Mutating a minibinder against an NADPH-dependent FMN reductase-like protein

The surface covered by this 63-residue minibinder ran from a helix, across an exposed strand, to loops presenting a tryptophan and an arginine. It belonged to an NADPH-dependent FMN reductase-like domain-containing protein from Actinomycetota. All structures and binding effects described here were predicted by computer, and none was measured.

Target sequence: MTPSFRAIAFSGSLRNGSSNTALVRMAQRLAPPELHIEIIDWVHELPWMNPDLETDPPEPVQRWWNALREADALIVGMPEYNWNPTPLAKNALDWATRPPDDRAINGTAVAFLSSAGRAGGANSQGNIGTILGYMGAIVVDEPPVRLSLVADRINADGTTDDPEIEAAVSAKLDAVVAALHARPS

Starting binder: MPAELSFDSTKYDLDPGMSDAEWIRKLEEYAEQAAANGDYKESAALIELVEHDKKYLPNWPDQ

Predicted complex (target, then binder):
Amino acid sequence: MTPSFRAIAFSGSLRNGSSNTALVRMAQRLAPPELHIEIIDWVHELPWMNPDLETDPPEPVQRWWNALREADALIVGMPEYNWNPTPLAKNALDWATRPPDDRAINGTAVAFLSSAGRAGGANSQGNIGTILGYMGAIVVDEPPVRLSLVADRINADGTTDDPEIEAAVSAKLDAVVAALHARPS
Amino acid sequence: MPAELSFDSTKYDLDPGMSDAEWIRKLEEYAEQAAANGDYKESAALIELVEHDKKYLPNWPDQ
């Protein structure tokens, strides 16, 4: 299989048992043949966002910027804390909008997968998605994956017995591929 | 698609500071308003969501 597009994906949760980490695994399993998803597990190595570091960036920042520039898409399994991204996800995404003159996220398709509390992730996805769009990302916000209070339906390995959850994730991935085809060359 | 998999809380006047009881009451009010306006699909989805939230919110870990 020779995919046309490459995505990187990370979970905004450090918990091994997080349903948001499981959603990232589910996305990798359900990816259409055109899309290769590489799950990265090293975004926690990023220093806290600090503009003083941009002129001589630490190795984890260089690695992150390189990964973003090489990828066609970024997929984030994003928990919702206080209607915002987790600190981990926010920090990685803040770095993705840097450096100001050559933003690493520019032109990248971005999709969020959330398993969240009663609000389902709509506020966090909306908040950060709006900012990333301003920074040049192609935010794929429809159809949504904003799953409310369903963590017990998602196995840690990214499997589920709920075909509607799989359909939602598959539909989002199809939308990512469609957005990549629609990009200007 | 089931309501709990597609709910967009930003469409409603909700906030993170509401108690779970207040949250459910607001969703019930919105379901009633939707039905009164003839938006029966929206009303049914909100009722489905209320039933889902009532099942899970009293037992949500670390509530």

The binder's N-terminal loop lay along the target strand R146 to S148. Its first helix and the loop before it met target W83 and R118, and its second helix covered target L149. Below, residues are the binder's unless marked as the target's.

Variant 1. L5I altered a loop leucine that rested against target L147, V150, E164 and I165. Predicted affinity decreased sharply, and no reliable binding pose emerged. Isoleucine branches closer to the backbone, which may have fitted poorly in the starting sequence.

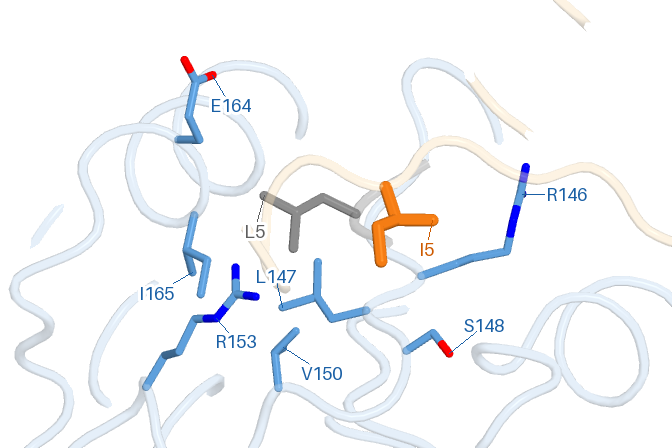
L5I overlaid on the earlier pose near target L147, V150 and I165, with the old side chain gray, the new one orange and target residues blue. Dashes in these pictures mark polar contacts in a single prediction; the text counts only contacts that most of the models share.

Variant 2. P2E+S6A changed a proline lying on target E164 and a serine that grazed target R146. The pair was computed to be strongly unfavorable, leaving the binder's placement uncertain. A glutamate beside target E164 could have been repelled, although neither mutation was tested alone.

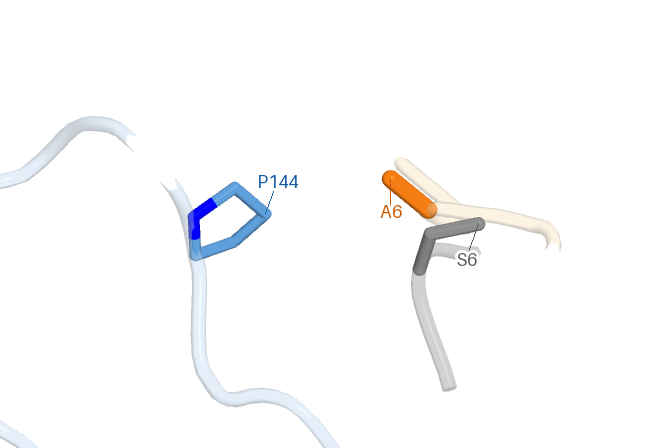
S6A overlaid on the earlier pose, with target P144.

Variant 3. P2N+E4Y+P16D+W60Y replaced four loop residues. P2 touched target E164, P16 met target W83 and R118, and W60 leaned on target L149, while E4 contacted target S148 and V150 and formed a salt bridge with target R153. Predicted affinity fell steeply. With no dependable complex to inspect, the loss could not be assigned to one mutation.

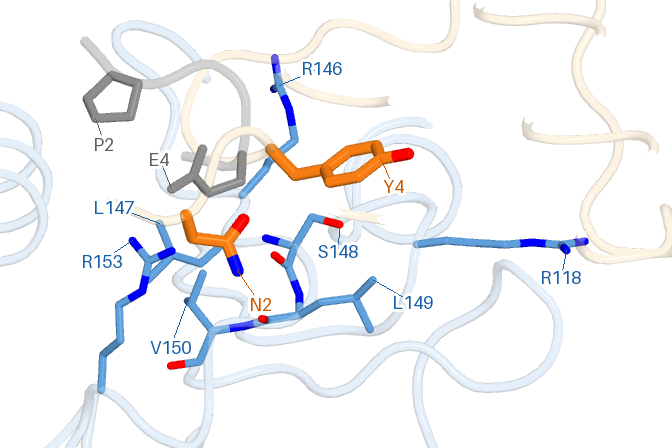
E4Y and P2N overlaid on the earlier pose, with target S148, V150 and R153.

Variant 4. E4I+T10V+L14I+D53S removed the glutamate paired with target R153 and the threonine against target A122 and N123. L14 had only brushed target W83, and D53 target S148 and L149. The set was computed to be highly unfavorable and gave no convincing pose. Losing polar groups at positions 4 and 10 was one possible cause.

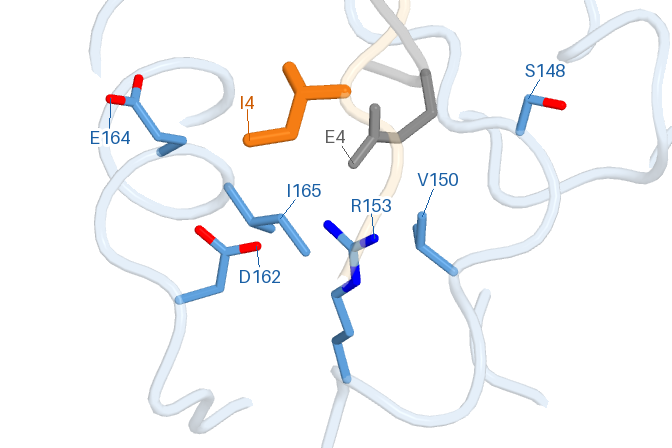
E4I overlaid on the earlier pose, near target V150 and R153.

Variant 5. H52Y replaced a second-helix histidine that lay against target L149 and hydrogen-bonded to the backbone of target S148 and L149. Predicted affinity dropped greatly, and the binder could not be placed reliably. The longer tyrosine probably could not reproduce that bonding geometry.

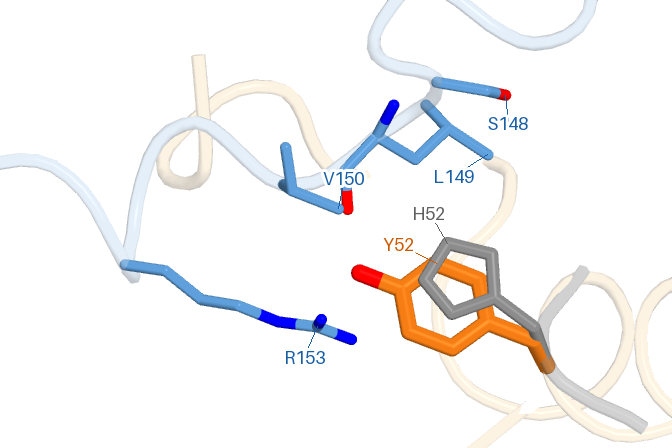
H52Y overlaid on the earlier pose, beside target S148 and L149.

Variant 6. S9A+T10S+P16E+H52Y combined the same histidine swap with three loop changes. S9 had touched target A119 and bonded to target N123, T10 met target A122 and N123, and P16 met target W83 and R118. The computed effect was very unfavorable, again without a settled pose. H52Y alone could have accounted for it.

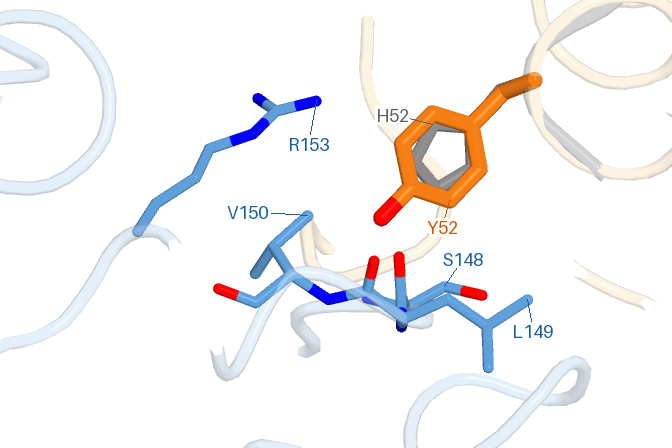
H52Y overlaid on the earlier pose, with target S148 to V150.

Variant 7. E4Y exchanged the glutamate that paired its backbone with target S148, touched target V150 and formed the salt bridge to target R153. Predicted affinity increased greatly, making this the running best. Tyrosine kept the first two contacts and hydrogen-bonded to both target R153 and D162, a bridge that plausibly anchored the loop better. Elsewhere, M1 reached target P144 and Y56 bonded to target R153, while L5 lost target V150 and S9 lost target A119.

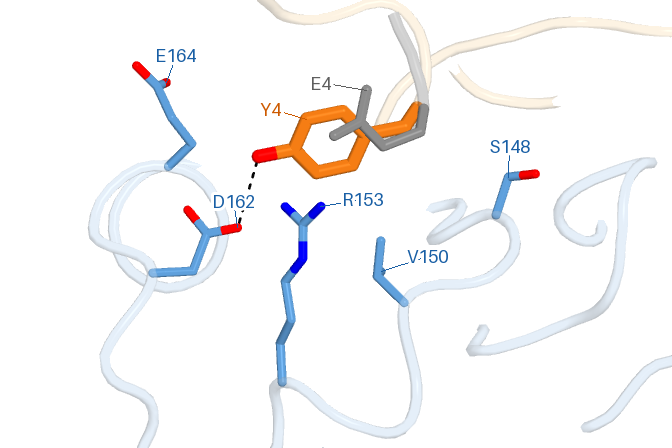
E4Y among target S148, V150, R153 and D162.

Variant 8. P2N+D53Y changed the proline on target E164 and a second-helix aspartate at the fringe of target R118, S148 and L149. A large decrease in predicted affinity followed. Y53 lay against target R118 and L149 and bonded to that arginine's backbone, but N2 hardly reached target E164, M1 left target P144, and Y4 lost its bond to target D162. A looser N-terminus may have outweighed the added contacts.

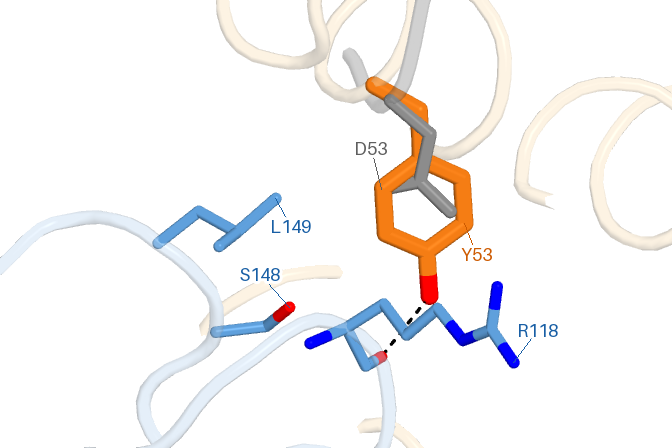
D53Y beside target R118, S148 and L149.

Variant 9. F7D+D15A replaced a phenylalanine whose backbone bonded to target R146 and an aspartate that skimmed target W83 and R118. This was computed to be strongly unfavorable, with no trustworthy pose. Trading a ring for a charge might have unsettled the loop along the strand, though D15A could also have contributed.

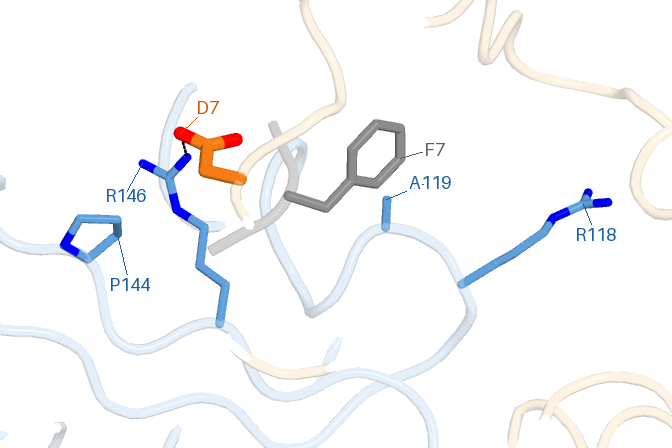
F7D with target R118, A119, P144 and R146.

Variant 10. L5I+Y56M changed the leucine that now paired its backbone with target R146 and contacted target L147, E164 and I165, plus a tyrosine that touched target L149 and bonded to target R153. Predicted affinity increased, and both mutations joined E4Y in the running best. I5 kept those contacts and added target A168, while M56 retained only target L149. Since L5I alone had been unfavorable in the starting design, its effect apparently depended on Y4, M56 or both.

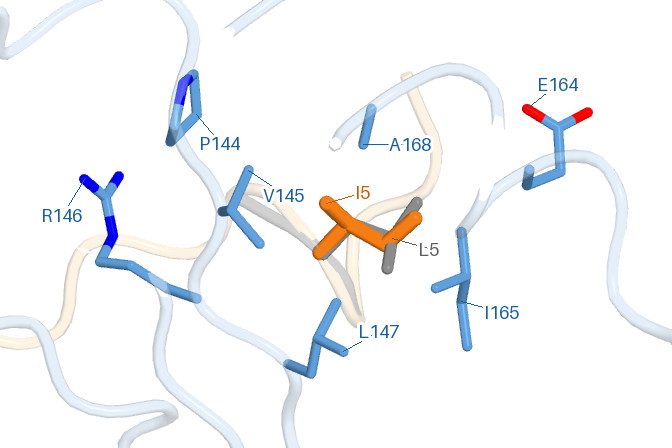
L5I among target R146, L147, E164, I165 and A168.

Variant 11. M1F+T10S+L14H+M56A altered the methionine on target P144 and A168, the threonine on target A122 and N123, the leucine near target W83 and the methionine on target L149. Predicted affinity decreased heavily, and no clear pose remained. Alanine may have been too short to cover target L149, among several possible causes.

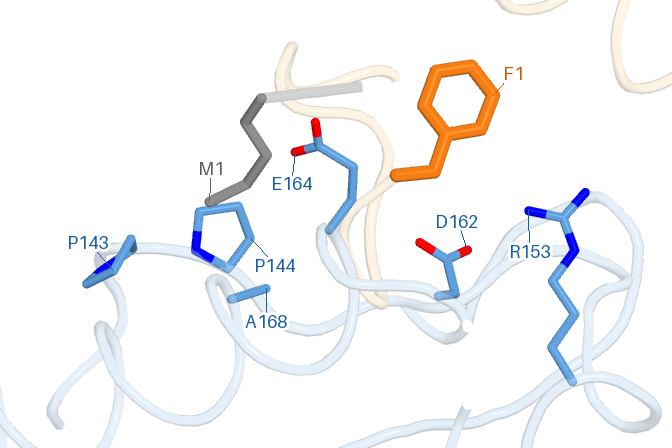
M1F overlaid on the earlier pose, near target P144 and A168.

Variant 12. W23F+L49F+D53L+P61K changed a first-helix tryptophan set against target W83, R118 and A119. D53 scarcely reached target S148 and L149, and L49 and P61 had no consistent contact. The combination was computed to be favorable and became the running best. F23 kept all three partners, F49 settled on target S148, L53 lay against target R118, and K61 made no lasting contact. Extra nonpolar coverage from the second helix was a likely reason, but no mutation was isolated.

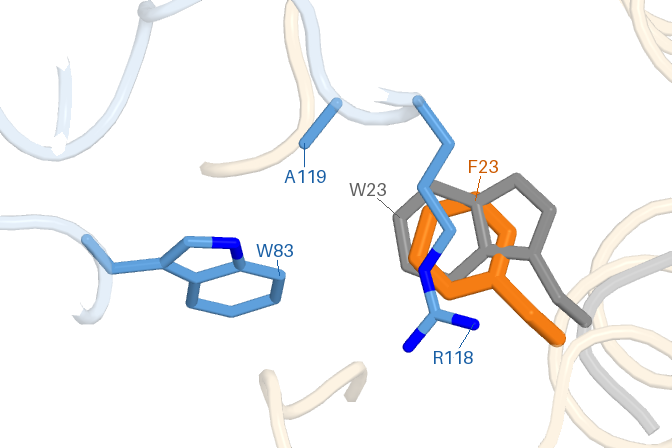
W23F against target W83, R118 and A119.

Variant 13. I5R+D8L+D15R+D20S replaced the isoleucine nestled among target L147, E164, I165 and A168, along with three aspartates. D20 formed a salt bridge with target R118, whereas D8 only grazed target A122 and R146, and D15 target W83 and R118. Predicted affinity fell sharply, with no credible pose. Charge in a largely nonpolar patch and loss of the salt bridge were both plausible causes.

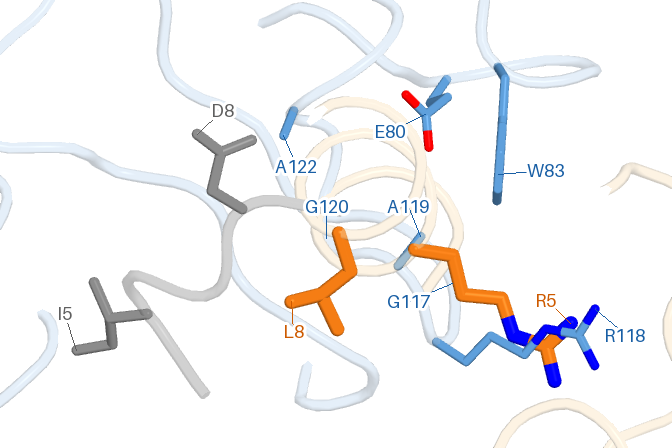
I5R and D8L overlaid on the earlier pose, with target W83, R118 and A122.

Variant 14. T10S removed a methyl group from the threonine against target A122 and N123. Predicted affinity was essentially unchanged, so the running best kept T10. Serine held both contacts, suggesting that the methyl mattered little. D8 gained contact with target R146, while S9 lost its bond to target N123 and F23 its contact with target A119.

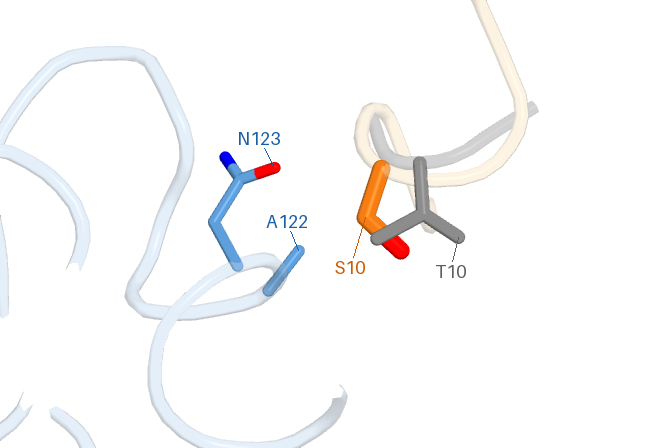
T10S beside target A122 and N123.

Variant 15. Y4K replaced the tyrosine that lay on target V150 and bridged target R153 and D162. It was computed to be highly unfavorable, and the pose became uncertain. Lysine lacked the ring and hydroxyl, and its charge may have been repelled by target R153.

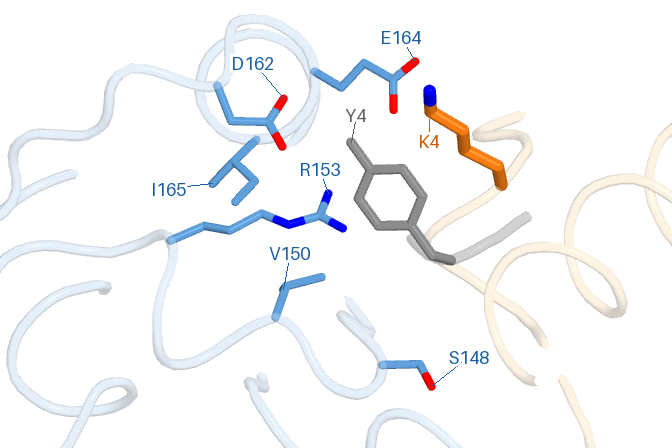
Y4K near target V150, R153 and D162.

Variant 16. F23H changed the ring contacting target W83, R118 and A119. Predicted affinity decreased by a wide margin. Histidine touched and hydrogen-bonded to target R118 but lost the other two partners, and P16 lost its backbone bond to that arginine. As both tryptophan and phenylalanine had reached all three, the site seemed to prefer a larger, less polar ring.

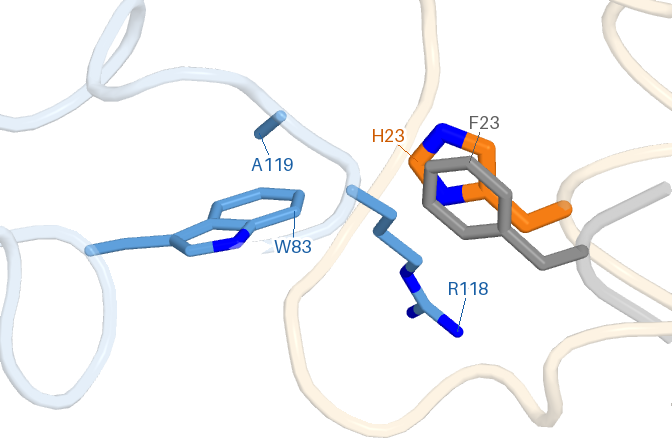
F23H with target W83, R118 and A119.

Variant 17. Y4F+L14R removed the hydroxyl that bonded to target R153 and D162 and replaced a leucine now resting on target W83. The pair was computed to be very unfavorable and yielded no reliable complex. This fitted a role for the hydroxyl, although the new arginine could equally have been responsible.

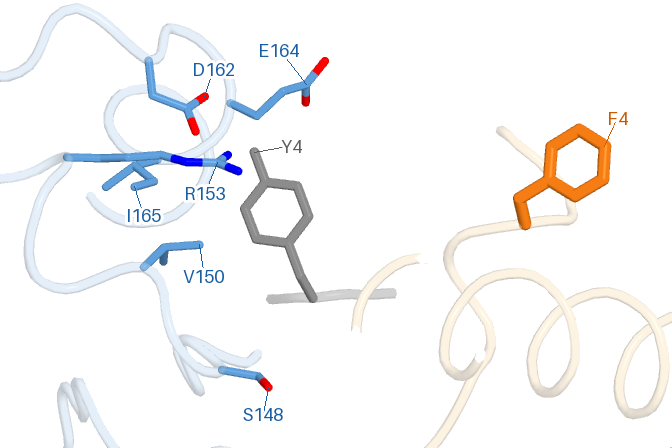
Y4F overlaid on the earlier pose, near target R153 and D162.

Variant 18. S6P replaced a serine whose backbone hydrogen-bonded to target R146. Predicted affinity dropped steeply. The binder shifted, P6 merely brushed target P144, M1 lost that same partner, and Y4 lost target S148 and V150. Proline restricts the backbone and has no amide hydrogen, so it probably disrupted pairing with the strand.

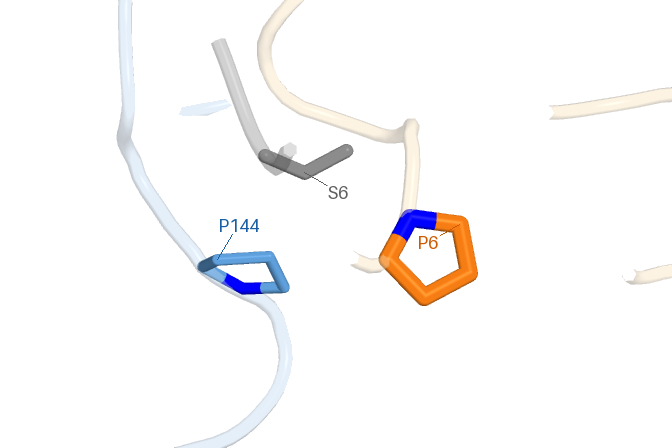
S6P near target P144, with the old binder overlaid on the new pose.

The best design overall was variant 12, carrying E4Y+L5I+W23F+L49F+D53L+Y56M+P61K. Its interface was modelled with confidence, and its predicted affinity was far above that of the start.

Final binder: MPAYISFDSTKYDLDPGMSDAEFIRKLEEYAEQAAANGDYKESAALIEFVEHLKKMLPNWKDQ

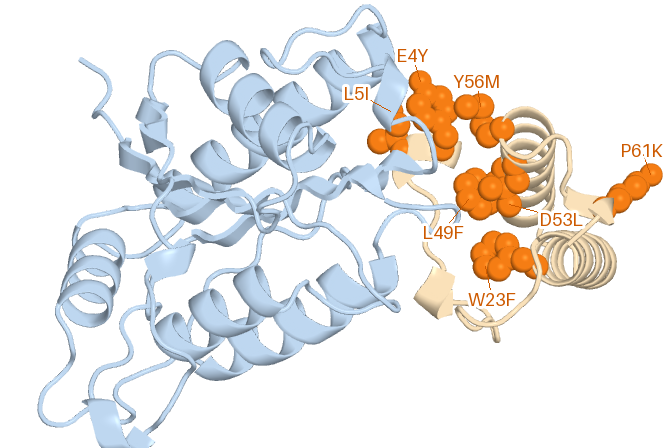
The final complex, with the target pale blue, the binder pale orange and side chains that differ from the start as orange spheres.

The predictions favored an extended stretch at positions 4 to 7, with its backbone bonded to target R146 and S148. The clearest single gain was tyrosine at position 4, bridging target R153 and D162. Position 5 suited an aliphatic side chain against target L147 and I165, with isoleucine's fit depending on the surrounding sequence, while position 10 accepted threonine or serine.

Around target R118, the favored design offered loop backbone bonds, an aspartate at 20 and a nonpolar aromatic ring at 23 that also reached target W83. On the second helix, it kept histidine at 52 for the backbone of target S148, with nonpolar residues at 49, 53 and 56 that were supported only in combinations. The predictions argued against lysine at 4, proline at 6, histidine at 23 and tyrosine at 52. Every variant replacing P2 or P16 also lost predicted affinity, though always alongside other mutations.